User: How can a binder cover a greasy patch while satisfying the serines and charged side chains around it? The target is an anti-sigma factor antagonist from Mycobacteriales.

Target sequence: MTADESGLGPQHFDVIVEWRDQDVVLSVSGELDLVTAPDLSESVALVLEKSPSAVVIDLSDVGFLASAGMSLLASTHQQLGGTAGFAVVADGPATGRPLTLVGLDEVFGIYATVDEALVAIHAGRS

Starting 65-residue minibinder: SDEAKKLAKDMLKQFEKIVKENPTEENKFELKMFKRLYKEFLKNPDDKEILKMMINIFYEFLASQ

Structure prediction before any mutation:
Amino acid sequence: MTADESGLGPQHFDVIVEWRDQDVVLSVSGELDLVTAPDLSESVALVLEKSPSAVVIDLSDVGFLASAGMSLLASTHQQLGGTAGFAVVADGPATGRPLTLVGLDEVFGIYATVDEALVAIHAGRS
Amino acid sequence: SDEAKKLAKDMLKQFEKIVKENPTEENKFELKMFKRLYKEFLKNPDDKEILKMMINIFYEFLASQ
């Protein structure tokens, strides 16, 4: 077998956490699927312990989004339950279209950029 | 095509059966997503990308069981 790093080929999966005051952005790269979703889930759990005011999951560098990844996004939104703003950054056929086709755009906000997501979250909170 | 519609319908029936037999909240949510995608497929049954997504989601779901 030629694959070695988690079987995902040359796109290495990573999650980069950036705090902006009380807001957090989790920037995901690689493929988000059944194998890698647990790594993102762990990062989400850690940031939620800090009680953020907004959580943005940025999928701009994700090349493939499987249903396990989509389920994690929905469960994260449900877990927050409105205690923090939640948005996803997705703009392309690998992420935004699958999310829209399965109806998750009706569950949480989906935006083209992190700045747009944060603006929308802050505009909707008093 | 009729073949694509039959495949999509058969996948949905199997998905529903599995979830009925093991109705976890995760499985119910996965089925909800698949049903939404099936609805979009029926609007555009010649869209091979939607059918490909359905096939991928179904087999990923089976692997998770």

Advisor: It needs nonpolar packing with well-placed polar partners. Here the binder's second and third helices cover target Met70, Pro98, Leu101, Val102 and Leu104, and meet target Ser67, Ser71 and Glu106 alongside them. Every structure and outcome here is a computed prediction, not a measurement.

User: What does a candidate with the binder edits Glu30→Ser + Arg36→Lys do?

Advisor: Predicted binding is weaker. In helix 2, Glu30 hydrogen-bonds to target Ser67 and Ser71, whereas the shorter serine only grazes Ser71. Lys36 keeps the salt bridge to target Glu106 but loses packing against Gly103. Either loss could matter.

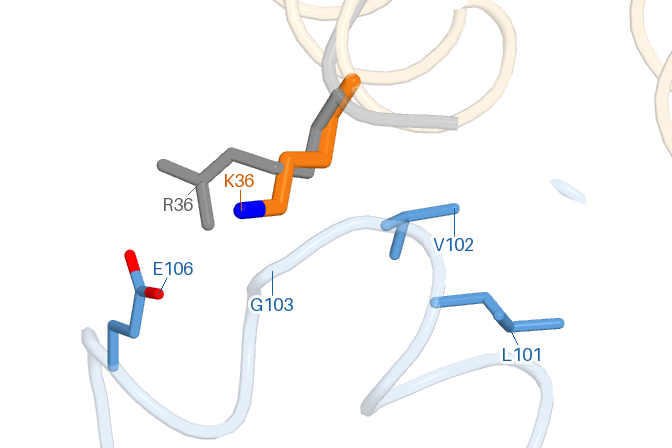
Arg36→Lys near target Val102, Gly103 and Glu106, with the old side chain gray, the new one orange and target residues blue. Here and below, any dashes link polar atoms that lie close in one sampled model; a bond that most other predictions lack is treated as absent in the text.

User: And Leu37→Asn + Asp47→Thr?

Advisor: This is expected to reduce affinity greatly. Leu37 rests against target Leu101, and Asp47, in a loop, pairs with target Arg97. The candidate cannot be placed reliably, perhaps because it gives up both a nonpolar contact and a charge pair.

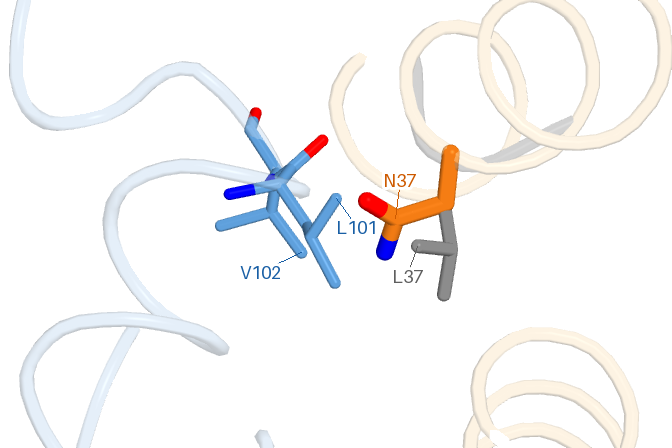
Leu37→Asn, overlaid on the earlier pose, beside target Leu101 and Val102.

User: What about Ile55→Lys + Ser64→Thr?

Advisor: Predicted binding is stronger, and both helix 3 edits carry forward into the best design so far. Position 55 has no steady target contact before or after, and Thr64 gains only a light touch on target Leu34, so the contacts hardly explain the gain.

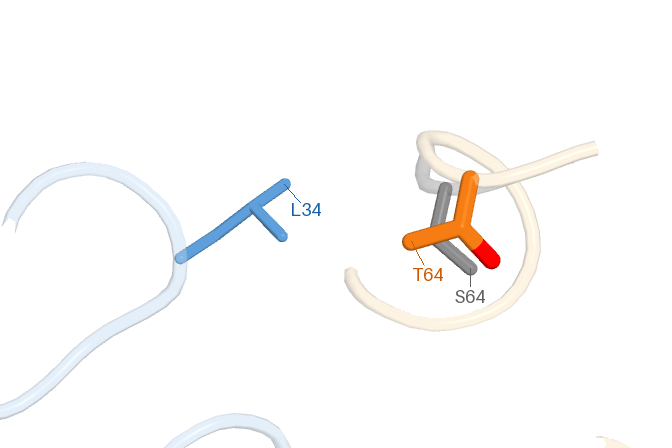
Ser64→Thr beside target Leu34.

User: On that design, how does Asn56→His + Glu60→Pro fare?

Advisor: Predicted binding is much weaker, with no dependable pose. Asn56 only brushes target Phe64, but Glu60 packs against target Ser67 and hydrogen-bonds to its backbone. Proline's side chain cannot make that bond and may distort helix 3.

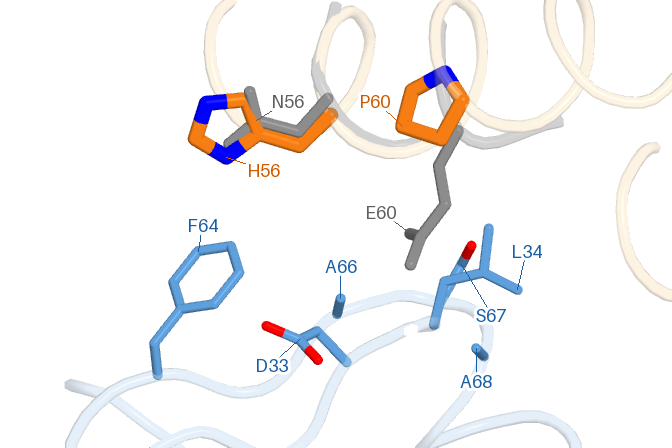
Asn56→His + Glu60→Pro, overlaid on the earlier pose, near target Phe64, Ala66 and Ser67.

User: Arg36→Glu + Leu37→Gln?

Advisor: A large drop in affinity is expected, and the binding mode becomes uncertain. Arg36 pairs with target Glu106, which glutamate would probably repel. Glutamine also puts a polar amide where Leu37 covers target Leu101 and Val102.

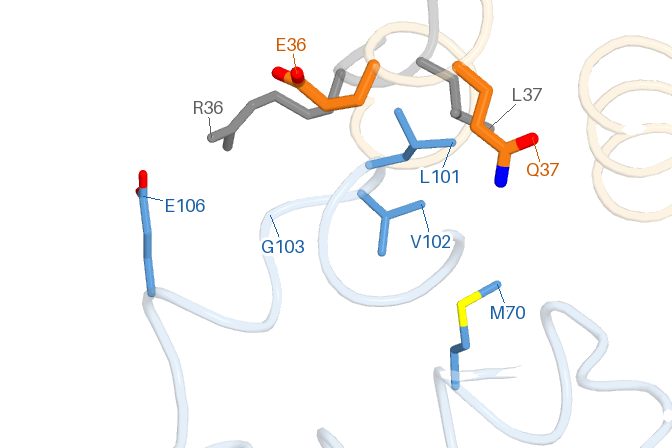
Arg36→Glu + Leu37→Gln with target Leu101, Val102 and Glu106.

User: What happens with Glu49→Met + Glu60→Asp?

Advisor: The pair is expected to reduce affinity. In helix 3, Met49 packs against target Arg97 and Pro98, where glutamate only skims Arg97. The shorter Asp60 hydrogen-bonds to target Ser67 but loses the backbone bond and packing. Binder Glu30 also loses its bond to Ser67, and binder Met33 its contact with target Met70.

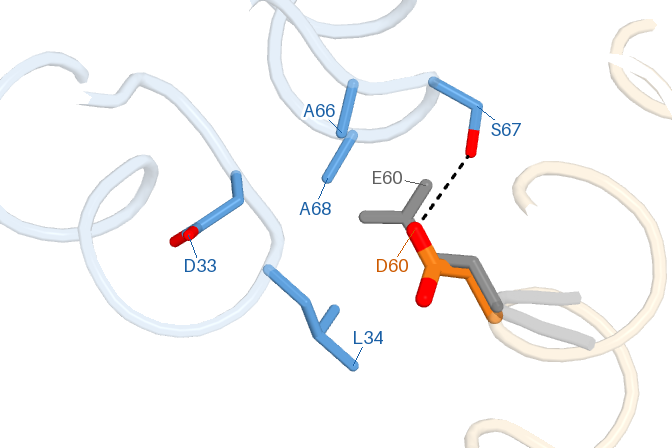
Glu60→Asp near target Ala66, Ser67 and Ala68.

User: And Met33→Asp + Glu49→Leu?

Advisor: Modelled binding is far weaker, and no reliable complex emerges. Met33, in helix 2, lies against target Met70 and Val102, where burying a carboxylate is probably costly. Glu49 has little contact to lose, though its edit may contribute.

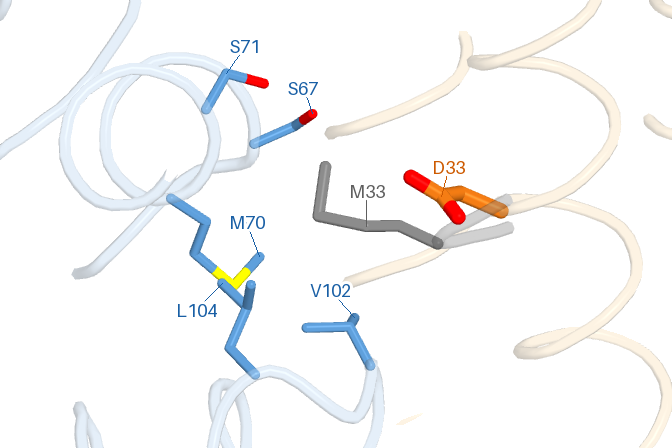
Met33→Asp among target Met70, Val102 and Leu104.

User: How about Glu30→Asn + Met53→Gln?

Advisor: Predicted affinity falls sharply, leaving no trustworthy pose. Asparagine may be too short for Glu30's bonds to the target serines, while glutamine brings polarity where Met53, in helix 3, covers target Pro98 and Leu101.

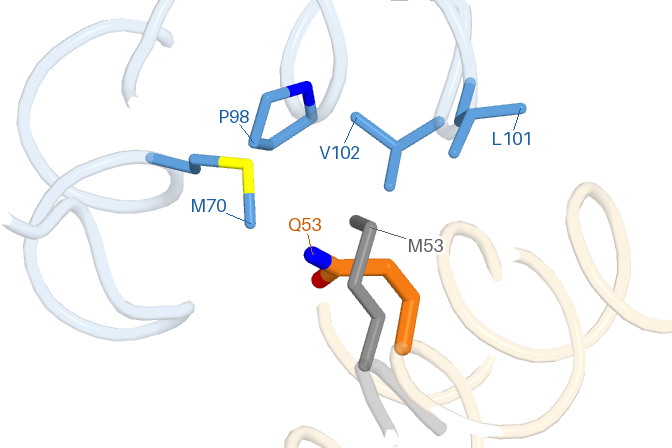
Met53→Gln near target Pro98 and Leu101.

User: Asn56→Val + Ala63→Ile?

Advisor: Binding is predicted to be weaker. Position 56 still just grazes target Phe64, and position 63 still has no steady contact. Elsewhere, binder Glu60 gains packing against target Ala66 while binder Glu30 loses its bond to target Ser67, so the effect may be indirect.

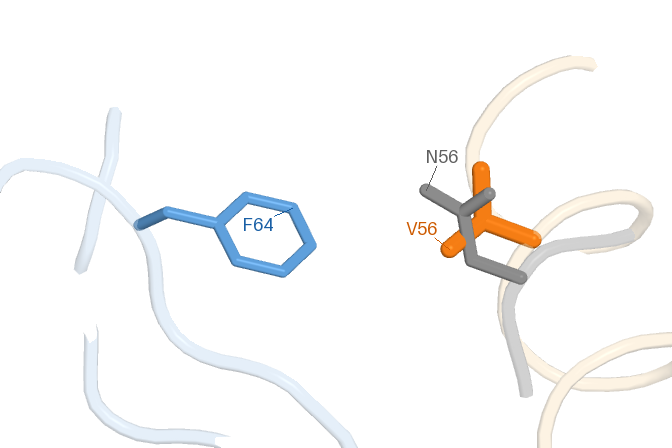
Asn56→Val beside target Phe64.

User: What does Arg36→Asn + Met53→Leu do?

Advisor: It is expected to enhance affinity, and both edits are kept. Asn36 trades the salt bridge with target Glu106 for a hydrogen bond to the backbone of Val102, against which it still packs. Leu53 preserves the nonpolar contact with target Pro98 and Leu101, and binder Glu60 gains packing against target Ala66. Neither edit can be credited alone.

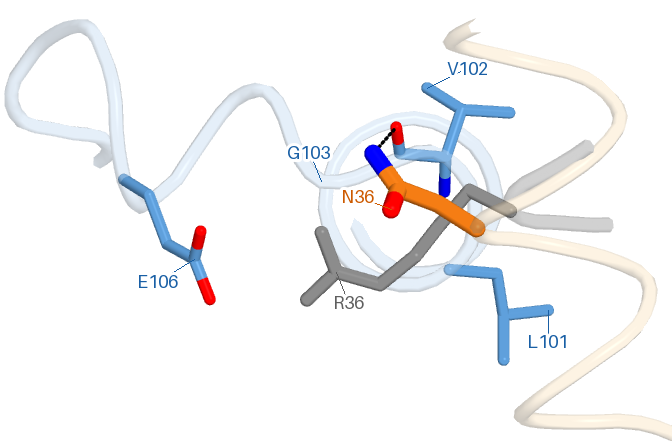
Arg36→Asn near target Val102 and Glu106.

User: From there, Met33→Ile + Asn36→Val?

Advisor: Predicted binding is much weaker, with no convincing placement. Valine cannot supply Asn36's hydrogen bond to target Val102, and branched isoleucine may fit against target Met70 and Val102 less well than flexible methionine.

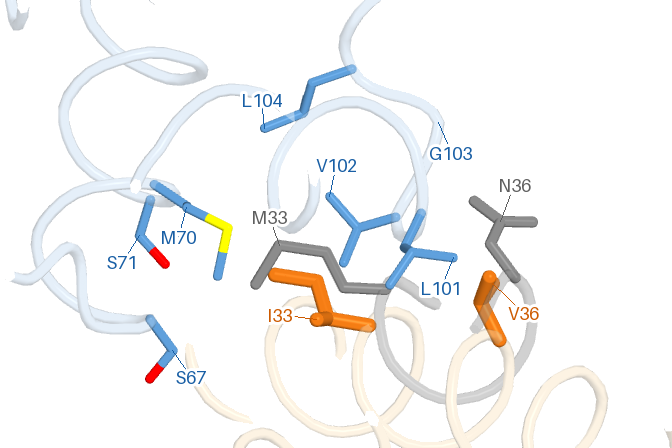
Met33→Ile + Asn36→Val with target Met70, Val102 and Gly103.

User: And Leu37→Val + Glu49→Trp?

Advisor: This is expected to reduce affinity substantially. Val37 keeps contact with target Leu101 and adds Val102. Trp49 spreads over target Arg97, Pro98 and Leu101, but removes the salt bridge that Glu49 makes with Arg97 in the best design so far. Despite new bonds to the target backbone elsewhere, binder Met33, Ile50 and Glu60 lose packing, so the bulky ring may shift the interface.

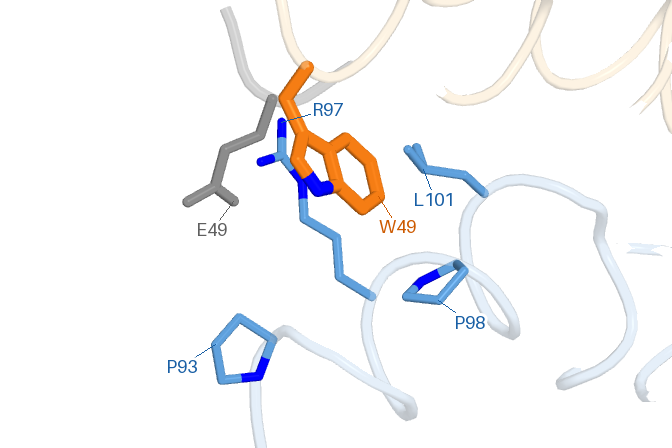
Glu49→Trp near target Arg97, Pro98 and Leu101.

User: What about Phe29→Tyr + Glu40→Asp?

Advisor: Computed binding is far weaker, and the pose is unresolved. In helix 2, Phe29 sits against target Ser71, Ala74 and Leu104, where an added hydroxyl may not fit. Aspartate may also fall short of Glu40's contact with target Leu101.

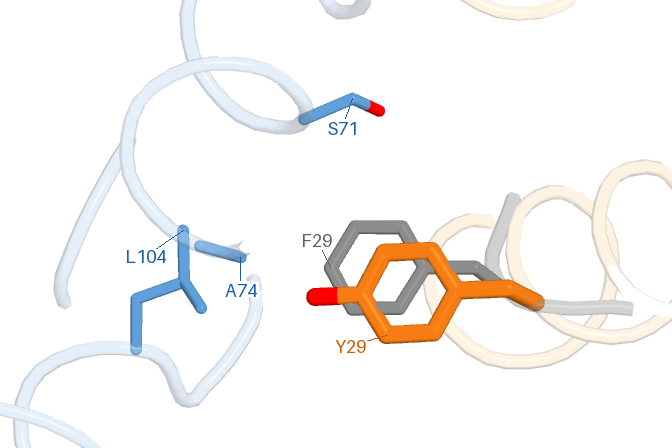
Phe29→Tyr among target Ser71, Ala74 and Leu104.

User: Asn36→Asp + Asp47→Glu?

Advisor: Expected affinity drops steeply. Glu47 retains the salt bridge to target Arg97. Asp36 still touches target Val102 but loses the backbone bond, plausibly because a carboxylate cannot donate a hydrogen bond as an amide can.

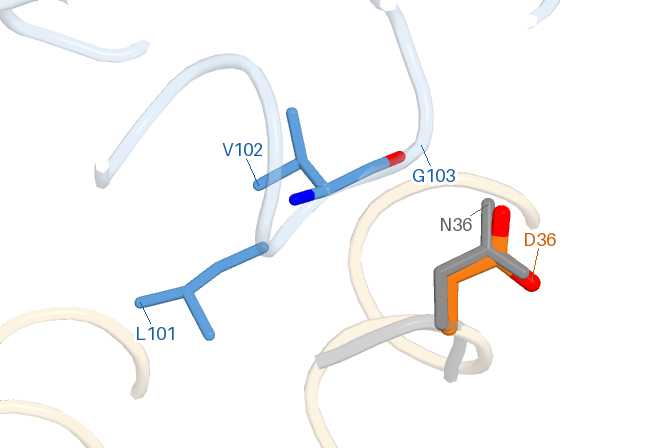
Asn36→Asp beside target Leu101, Val102 and Gly103.

User: How does Glu30→Asp + Glu49→Leu fare?

Advisor: Predicted binding is much weaker. Asp30 keeps the charge but loses the bonds to target Ser67 and Ser71, suggesting that reach matters. Leu49 exchanges the salt bridge with target Arg97 for packing against Leu101.

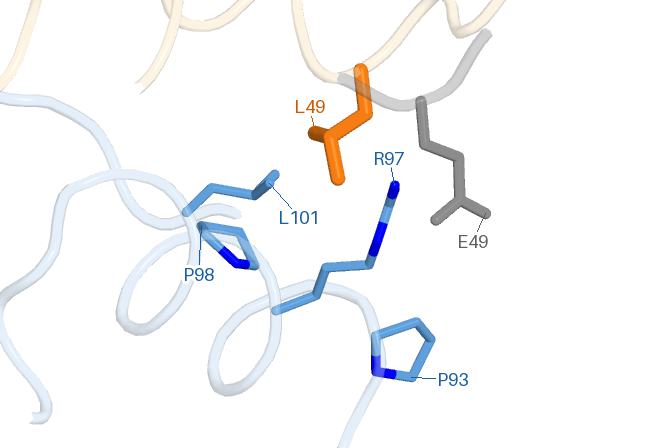
Glu49→Leu near target Arg97 and Leu101.

User: And Glu30→Gln + Asn36→His?

Advisor: These edits are expected to enhance affinity, and both are kept. Gln30, with glutamate's reach and an added donor, retains the bonds to the target serines and adds one to the backbone of Ser67. His36 replaces the bond to target Val102 with bonds to the backbones of Leu101 and Gly103 and to Glu106, while packing against Val102 and Gly103. Binder Glu26 also gains a bond to target Ser71, and binder Leu37 packing against target Val102.

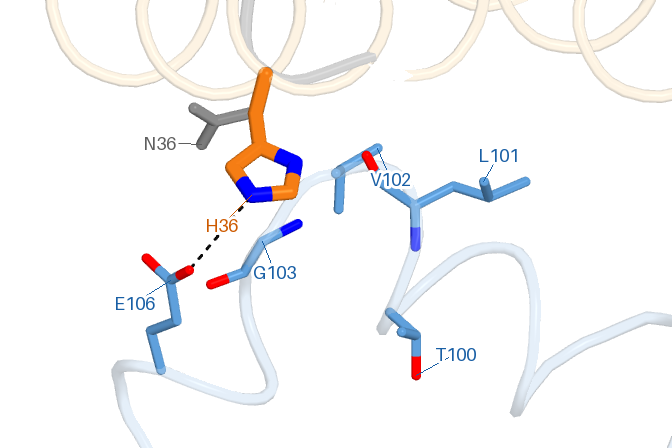
Asn36→His with target Leu101, Val102, Gly103 and Glu106.

User: Which design is best overall?

Advisor: That candidate, carrying Glu30→Gln + Arg36→His + Met53→Leu + Ile55→Lys + Ser64→Thr. Its predicted binding is far stronger than the starting design's, and its interface is modelled with confidence.

Final sequence: SDEAKKLAKDMLKQFEKIVKENPTEENKFQLKMFKHLYKEFLKNPDDKEILKLMKNIFYEFLATQ

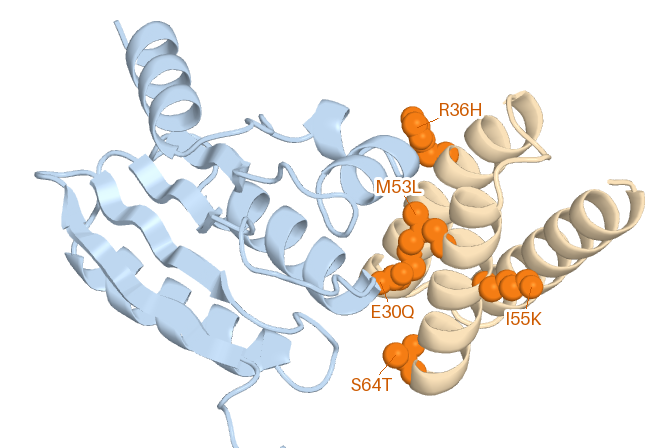
The final complex, with the target pale blue, the binder pale orange and changed side chains as orange spheres.

User: What does this target want from a binder?

Advisor: The predictions favor a nonpolar core of binder Phe29, Met33, Leu37, Ile50 and Leu53 over the greasy patch. Around it, they favor a long hydrogen-bonding side chain at position 30 for the target serines, a donor such as histidine at 36 for the backbone around target Val102, an acid at 47 for target Arg97, and glutamate at 60 for target Ser67.

Because the edits come in pairs, individual effects remain inferences. Still, the predictions argue against polar or charged replacements in the core, shorter side chains at 30 or 60, acids at 36, proline in helix 3, and nonpolar replacements for Glu49, even when they add contacts.